The target was a universal stress protein from Actinomycetes, or possibly one domain of it. The site lay along an exposed strand near the end of its chain and took in the neighboring loops and helices.

Target sequence: MTVAVAHHASGASAYVMEAAVDEAARRDTTLVVINVVTTKDLDTEEALRSGIGGLVEQAAAARGVDGVGWEVVIATSEDATIDDTATAILDAAEAAGAQMLVIGARRRSRVGKAFLGSVTQELLLDSSVPVLVVKDPVSA

The starting design was a minibinder of 71 residues: SESEELIEIIDEFFERLDDASPSELEEEMELFAEELKEKGFEDDYEPEYGDDGIRLRLNNDKLRLYLKFYN

Backbone model:
């Protein structure tokens, strides 16, 4: 069993990763970073893993957590629709044996008035495991 | 549905927290807890205060949910 965290390159929050590291440590388990990509976002798998490793280690240092094991799983959303993205995240979390899914609250776009992003809302409705929703601090 | 209503309540709470001063945080949390109770989303409301923010456990028949927010 592991803690999963949903991550995407364009919207990563240090606070989301810190909360995920804390949850893995609290549960004495590993962290799986689910990196969601589309066909337009094809970096090399090696580059993605290296960048995410840095983020995890920075978050662990910020939280004073030593020795949290982690790995990266690439989840592909072919057309970046809300349904495809949420499904890709949930499938990856299930495949990893996640006991909890950590996600960010804030919408990337400020077009609507809703604070929670549409993918976040879909994950809350459809997840079979507990979800931790992380709100960044004011002015973040 | 009840799950969608709960999500809306959480959404509005996060919006209010984003506008709240530190002195208003406790009041906003009390109002949130009271709204959940009034709407029938009674749960084990268990805030955990840390040096970096607040972790809140909500148990509900429809959603098993934790919230983390930073000050």
């Amino acid at each position: 069993m592991t803690v999963a965290v949903a991550h995407h390159a364009s919207g990563a929050s240090a606070y989301v990763m810190e909360a995920a590291v804390d949850e893995a440590a609290r549960r004495d388990t590993t962290l799986v970073v689910i990196n969601v990509v589309t066909t337009k976002d094809l970096d090399t798998e090696e580059a993605l893993r290296s960048g995410i490793g840095g983020l995890v280690e920075q978050a662990a240092a910020a939280r004073g957590v030593d020795g949290v094991g982690w790995e990266v799983v690439i989840a592909t959303s072919e057309d970046a629709t809300i349904d495809d993205t949420a499904t890709a995240i949930l499938d990856a979390a299930e495949a990893a044996g996640a006991q909890m899914l950590v996600i960010g609250a804030r919408r990337r776009s400020r077009v609507g008035k809703a604070f929670l992003g549409s993918v976040t809302q879909e994950l809350l409705l459809d997840s079979s495991v507990p979800v931790l929703v992380v709100k960044d601090p004011v002015s973040a | 549905s009840e799950s969608e209503e709960l999500i809306e309540i959480i959404d509005e709470f996060f919006e209010r927290l984003d506008d709240a001063s530190p002195s208003e945080l406790e009041e906003e949390m009390e109002l949130f807890a009271e709204e959940l109770k009034e709407k029938g989303f009674e749960d084990d409301y268990e805030p955990e205060y840390g040096d970096d923010g607040i972790r809140l456990r909500l148990n509900n028949d429809k959603l098993r949910l934790y919230l983390k927010f930073y000050n």

The binder's third strand paired with the target's strand from V131 to K135. Its first helix lay across the target's F115, L116, L124 and L125, and its other strands faced a charged patch around the target's R26. Nothing was measured in a lab: every structure and every outcome here came from a prediction. A script chose the swaps, each made on the binder that was the running best at the time.

Step 1, K68->L, came out behind in the prediction. The binder's K68 sat in the third strand, making backbone hydrogen bonds to the target's V133 and K135. Leucine kept those bonds and added nonpolar contact with the target's L132 and V134, so the contacts did not explain the loss. The target's acidic D22 was nearby, and it may have suited a positive side chain better.

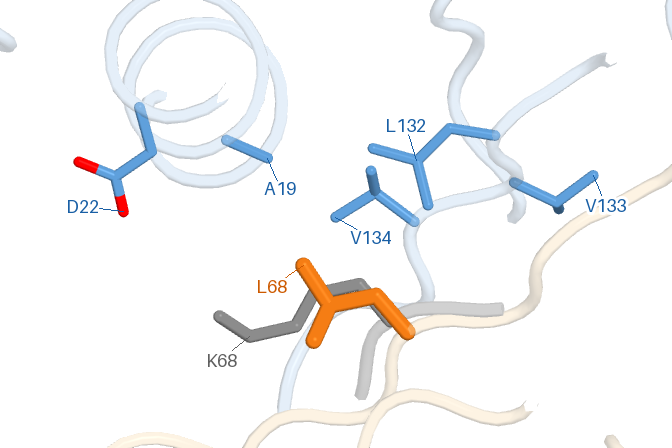
K68->L near the target's D22 and L132 to V134, with the old side chain in gray, the new one in orange and target residues in blue. Here and below, any dashes link polar atoms that lie close in one sampled model; a bond that most other predictions lack is treated as absent in the text.

Step 2 combined I10->F and E15->K in the first helix, and the predicted effect was negative. Phenylalanine only grazed the target's L116, as isoleucine had. The lysine went further than the old glutamate, hydrogen bonding to the backbone of the target's K113 and resting against A114 and F115. However, the binder's D18 lost its salt bridge to the target's K135, and the binder's E4 left the target's L125. Those losses may have outweighed the gains, though neither swap could be blamed alone.

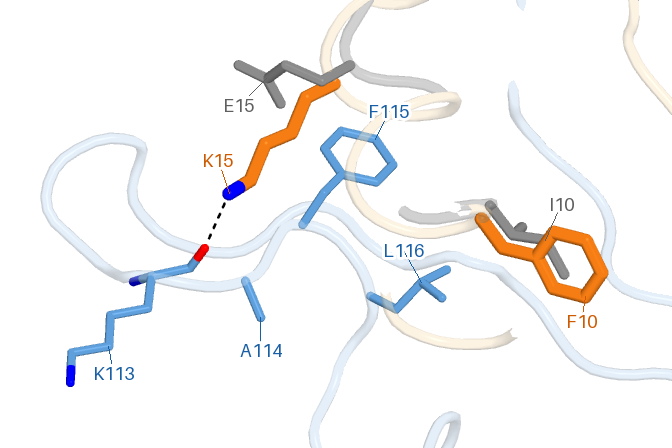
I10->F and E15->K beside the target's K113, A114, F115 and L116.

Step 3, L17->N, was predicted to be harmless, with no gain either. In the first helix, leucine had leaned on the target's K135, which the smaller, polar asparagine hardly reached. The backbone of the binder's D18 picked up a hydrogen bond to that same lysine. The leucine contact seemed dispensable, but the starting design remained the running best.

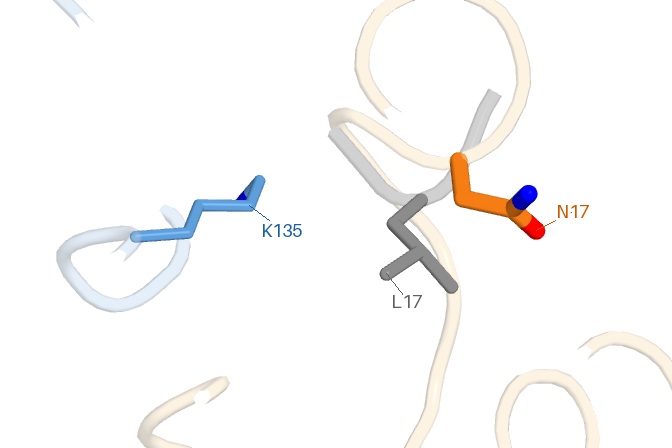
L17->N next to the target's K135.

Step 4 paired D18->I with R64->M and was disfavored by the calculation. The binder's D18, in the first helix, had formed salt bridges with the target's R106 and K135, whereas isoleucine kept only the contact with F115. In the third strand, methionine preserved backbone pairing but gave up the arginine's contact with the target's P130 and its hydrogen bond to the backbone of S128. Both swaps removed polar interactions, and either could have been costly.

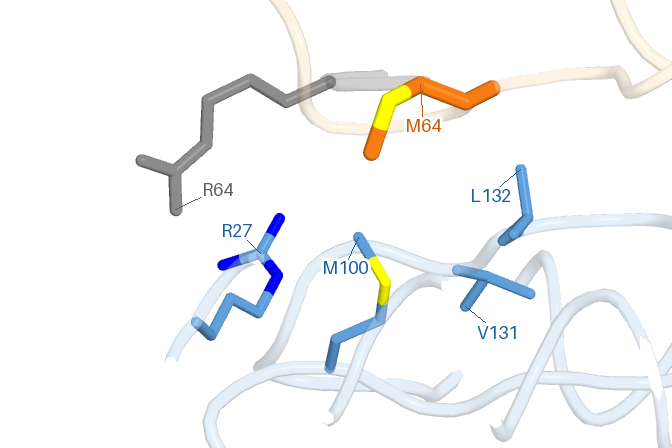
R64->M near the target's R27, M100, V131 and L132, with the old binder laid onto the new pose.

Step 5, D51->S, made no real difference in the prediction and was not kept. Neither side chain at this loop position held a lasting contact with the target. The binder's adjacent D52 was no longer close to the target's like-charged D22, but that relief brought no evident benefit.

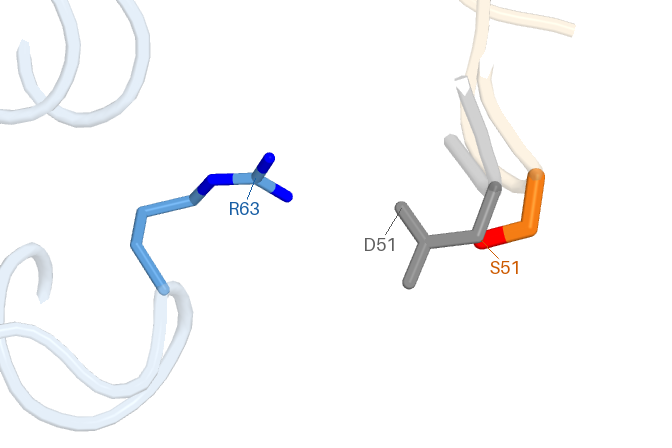
D51->S in the vicinity of the target's R63.

In step 6, S3->R was predicted to be harmful. Near the start of the first helix, serine had only brushed the target's L125, and the long arginine settled against it. The binder's E4 lost its own contact with that leucine, and the salt bridge from the binder's D18 to the target's K135 disappeared. As in step 2, a local gain seemed to be paid for elsewhere along the helix.

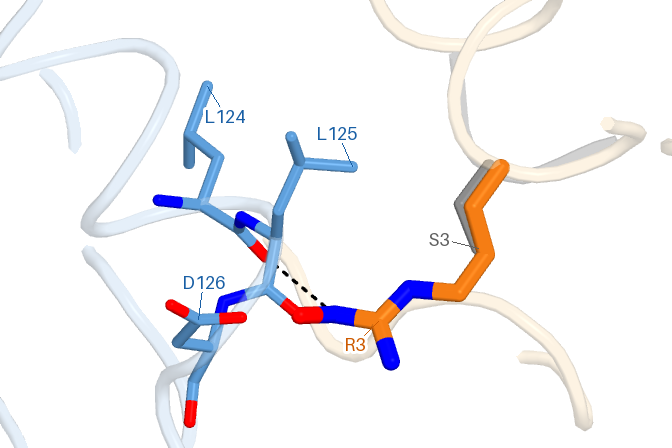
S3->R beside the target's L124, L125 and D126.

Step 7, D18->N with E48->G, came out behind in the prediction. Asparagine is about the size of aspartate but neutral, and it stayed against the target's F115 while losing the salt bridges to R106 and K135. Glycine in the first strand erased the salt bridge from the binder's E48 to the target's R26. Removing acids that faced basic residues was a plausible cause, although their shares could not be separated here.

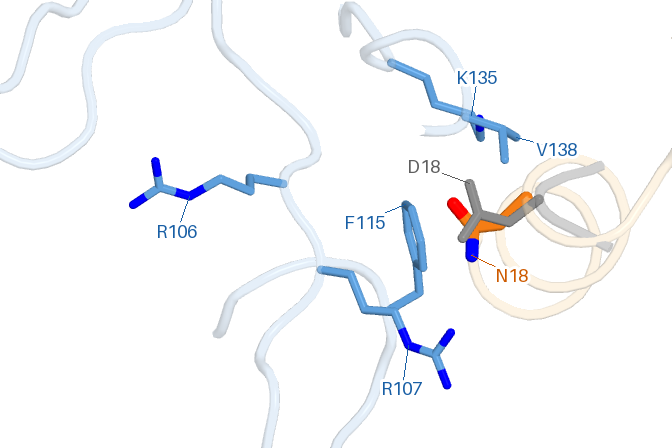
D18->N among the target's R106, R107, F115, K135 and V138.

The calculation also disfavored step 8, F14->W with K68->M. From the first helix, the binder's F14 had nestled among the target's A105, F115, L116, V133 and K135. Tryptophan reached A114 and V134 as well, but the binder's D11 lost its hydrogen bond to the backbone of the target's F115, suggesting that the larger ring disturbed the fit nearby. Methionine kept the strand's backbone bonds while removing the charge at 68, so it may have contributed too.

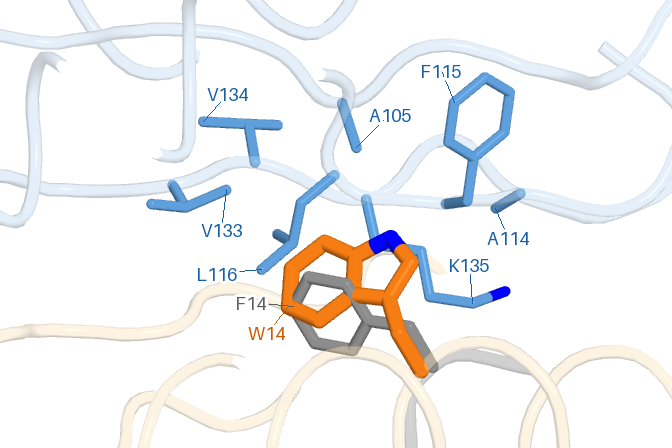
F14->W surrounded by the target's A105, A114 to L116 and V133 to K135.

For step 9, F14->Y with L67->K, the predicted effect was strongly negative. The model could not place the binder with confidence, leaving no new contacts to interpret. Tyrosine added a hydroxyl to a ring that had sat in largely nonpolar surroundings, and lysine put a charge in the third strand where leucine had lightly touched the target's L132 and V133. Either change might have been hard to accommodate.

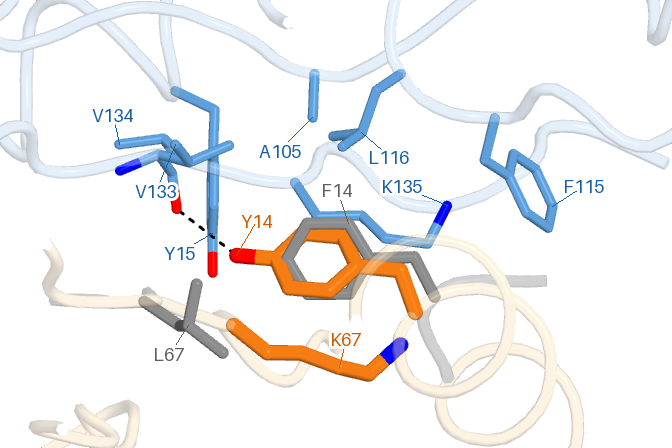
F14->Y and L67->K with the target's A105, F115, L116 and V133 to K135.

Step 10, L63->K, was predicted to be helpful. At the start of the third strand, leucine had made only glancing contact with the target's L124. Lysine hydrogen bonded to the backbone of the target's L124 and S127, where a helix gives way to a loop. Helix ends like this expose carbonyl oxygens, which probably explains why a long, positive side chain suited the spot. The binder's D51 also gained a salt bridge to the target's R63, and this design became the running best.

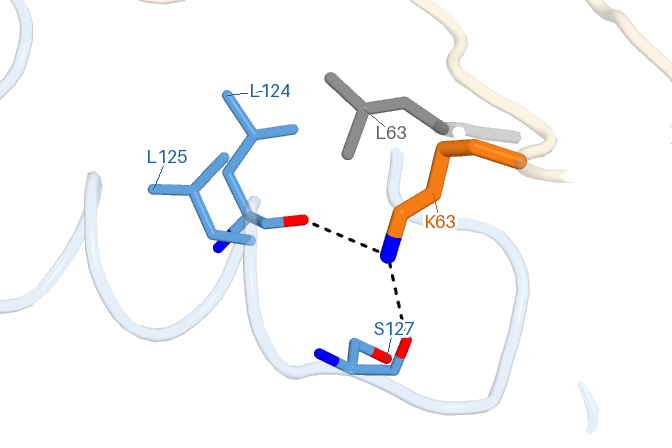
L63->K beside the target's L124, L125 and S127.

Step 11, E48->S, came out behind that new design in the prediction. Short, neutral serine could not replace the glutamate's salt bridge to the target's R26, and the binder's R55 lost its contact with that arginine too. This swap stood alone, so it gave clearer evidence than step 7 that the acid at 48 mattered.

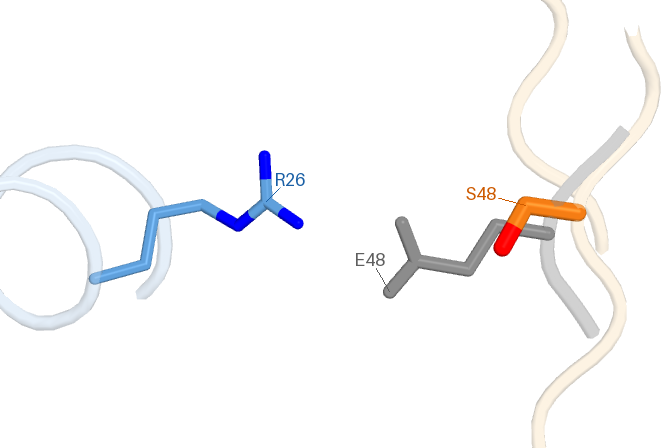
E48->S opposite the target's R26.

Step 12 joined F14->Y to D18->E and was strongly disfavored by the calculation. Tyrosine kept the phenylalanine's neighbors and added a hydrogen bond to the backbone of the target's V133, while glutamate retained the salt bridge to K135. Farther away, the binder's D51 and D52 lost interactions with the target's R63. The local contacts did not account for so large a drop. Both designs with tyrosine at 14 fared very poorly, but each carried another swap.

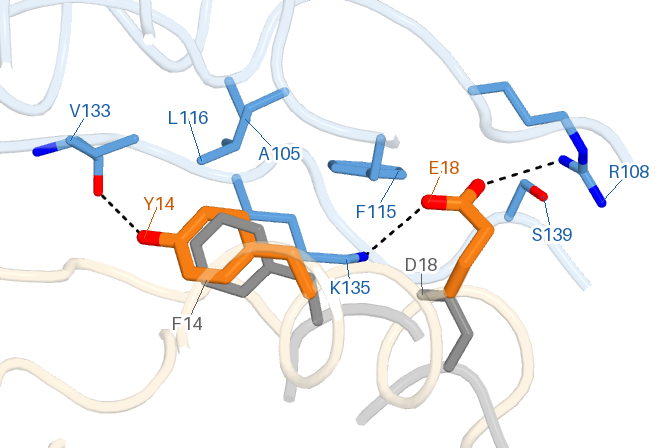
F14->Y and D18->E near the target's A105, R108, F115, L116, V133 and K135.

Step 13, D18->G, was predicted to be very harmful. Aspartate had rested against the target's F115 and V138 and formed a salt bridge with K135, and glycine left only faint contact with the latter two. Glycine also tends to destabilize helices, which may have added to the damage. Together with the earlier variants, this suggested that both the charge and the shape of aspartate suited the position.

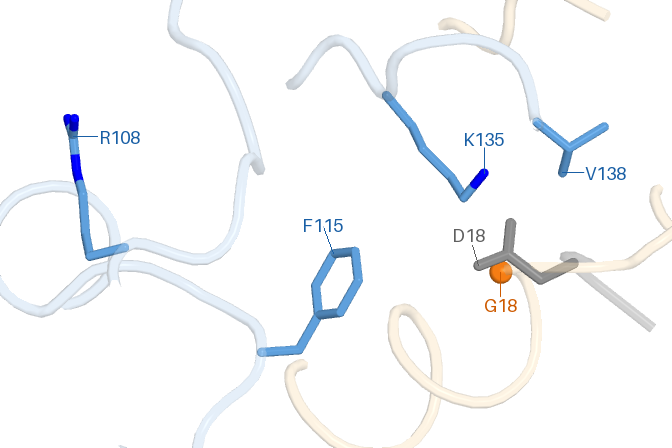
D18->G facing the target's R108, F115, K135 and V138.

Step 14, I7->V with L65->V, came out ahead in the prediction. In the first helix, valine at 7 stayed against the target's Q121, L124 and L125 but no longer reached L116. In the third strand, valine at 65 made firm contact with the target's L124, which leucine had only skimmed. Valine is well suited to strands, and the smaller side chains may have let both parts of the binder settle around that leucine. The credit belonged to the pair, and both swaps joined L63->K in the running best.

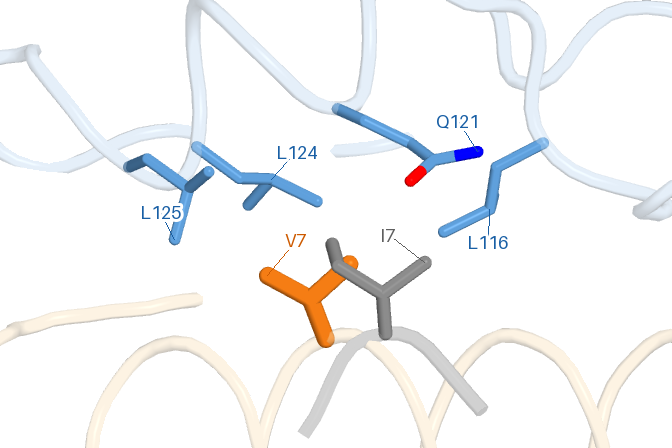
I7->V against the target's L116, Q121, L124 and L125.

Step 15, E15->D with L67->F, fell far behind in the prediction. Aspartate formed a salt bridge with the target's K113, where glutamate had merely grazed F115, and phenylalanine touched the target's V133 as leucine had. Meanwhile the binder's V7 came away from the target's L124 and L125. The bulkier ring may have upset the seating of the first helix, although the swaps were not tested apart.

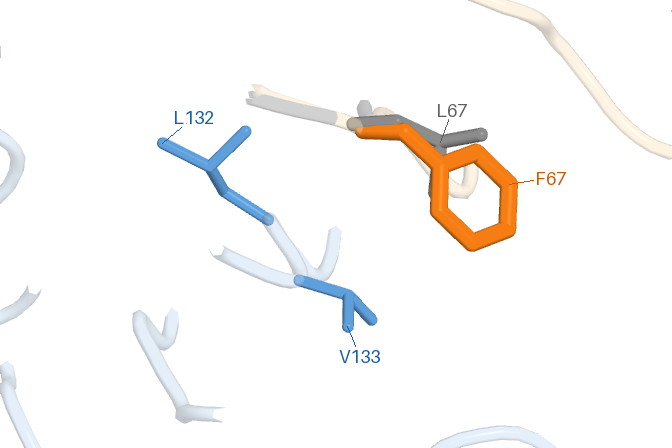
L67->F next to the target's L132 and V133.

In step 16, L67->R had a large negative effect in the prediction. Arginine gave up the leucine's nonpolar contact with the target's V133 and lay against K135, bringing positive charges together. The whole binder shifted, and its V7 lost the target's L124. Lysine, phenylalanine and arginine at 67 had all appeared in much poorer designs, pointing to a need for a nonpolar side chain of moderate size.

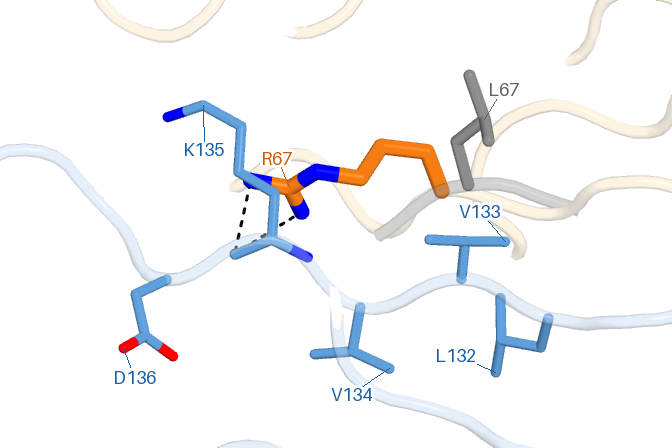
L67->R alongside the target's strand from L132 to D136.

Step 17, Y66->V with K68->F, was disfavored by the calculation. Both third-strand positions kept their backbone hydrogen bonds. The binder's Y66 had spread across the target's M100, P130 and L132, but valine reached only L132. Phenylalanine at 68 traded the lysine's contact with the target's V134 for one with A19. Lost coverage at 66 and lost charge at 68 were both possible causes.

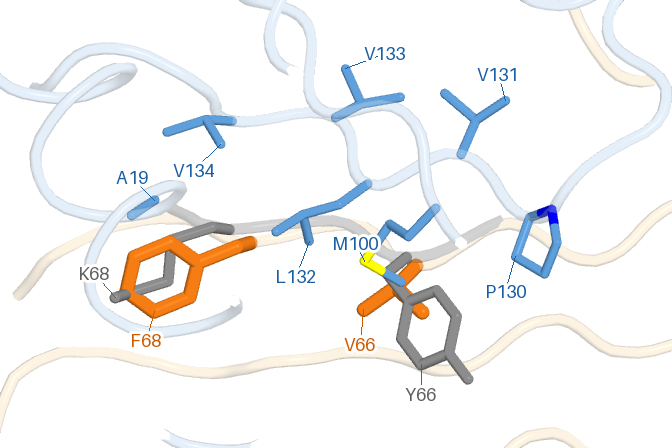
Y66->V and K68->F with the target's A19, M100 and P130 to V134.

Step 18 made Y66->V by itself, and it too was predicted to be harmful. Again the backbone pairing survived while contact with the target's M100 and P130 vanished. Shrinking this side chain was therefore enough to set the design back, probably because the broad ring covered a nonpolar surface that valine could not span.

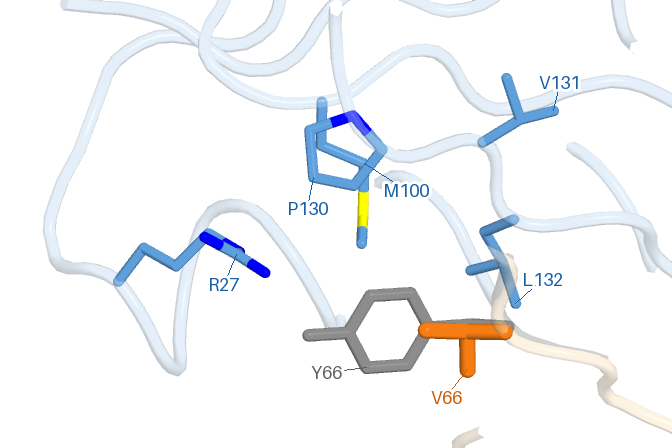
Y66->V near the target's R27, M100 and P130 to L132.

The best design overall was the one from step 14, carrying I7->V, L63->K and L65->V. It came out far ahead of the start in the prediction, and its interface was modelled with confidence.

Final sequence: SESEELVEIIDEFFERLDDASPSELEEEMELFAEELKEKGFEDDYEPEYGDDGIRLRLNNDKKRVYLKFYN

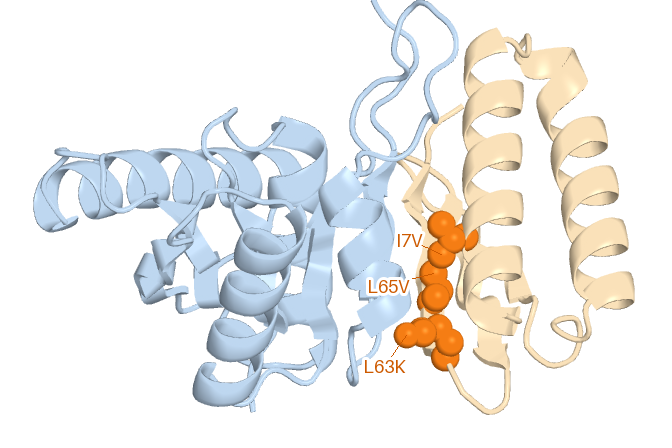
The whole final complex, with the target in pale blue, the binder in pale orange and the side chains that differ from the start as orange spheres.

For this target, the predictions favored a binder strand paired with the target's V131 to K135 and fitted with particular side chains. These were a lysine at 63 to reach the backbone around the target's L124 to S127, a broad aromatic at 66 over the target's M100 and P130, and a leucine at 67 against the target's V133. Lysine at 68 did better than any design with a nonpolar replacement. Valines at 7 and 65, both touching the target's L124, were favored as a pair.

In the first helix, the preferred designs kept D11 bonded to the backbone of the target's F115 and L116, phenylalanine at 14 among the nonpolar residues there, and aspartate at 18 against the target's K135. In the first strand, they kept glutamate at 48 opposite the target's R26. Binder positions 17 and 51 each tolerated the small polar residue tried.

The calculations argued against removing the acids at 18 and 48, shrinking 66, or placing arginine at 3 or 67. Larger rings at 14 and 67 also looked risky, though they were tried only alongside other swaps. An added contact often came with a poorer prediction, particularly when established interactions were lost elsewhere.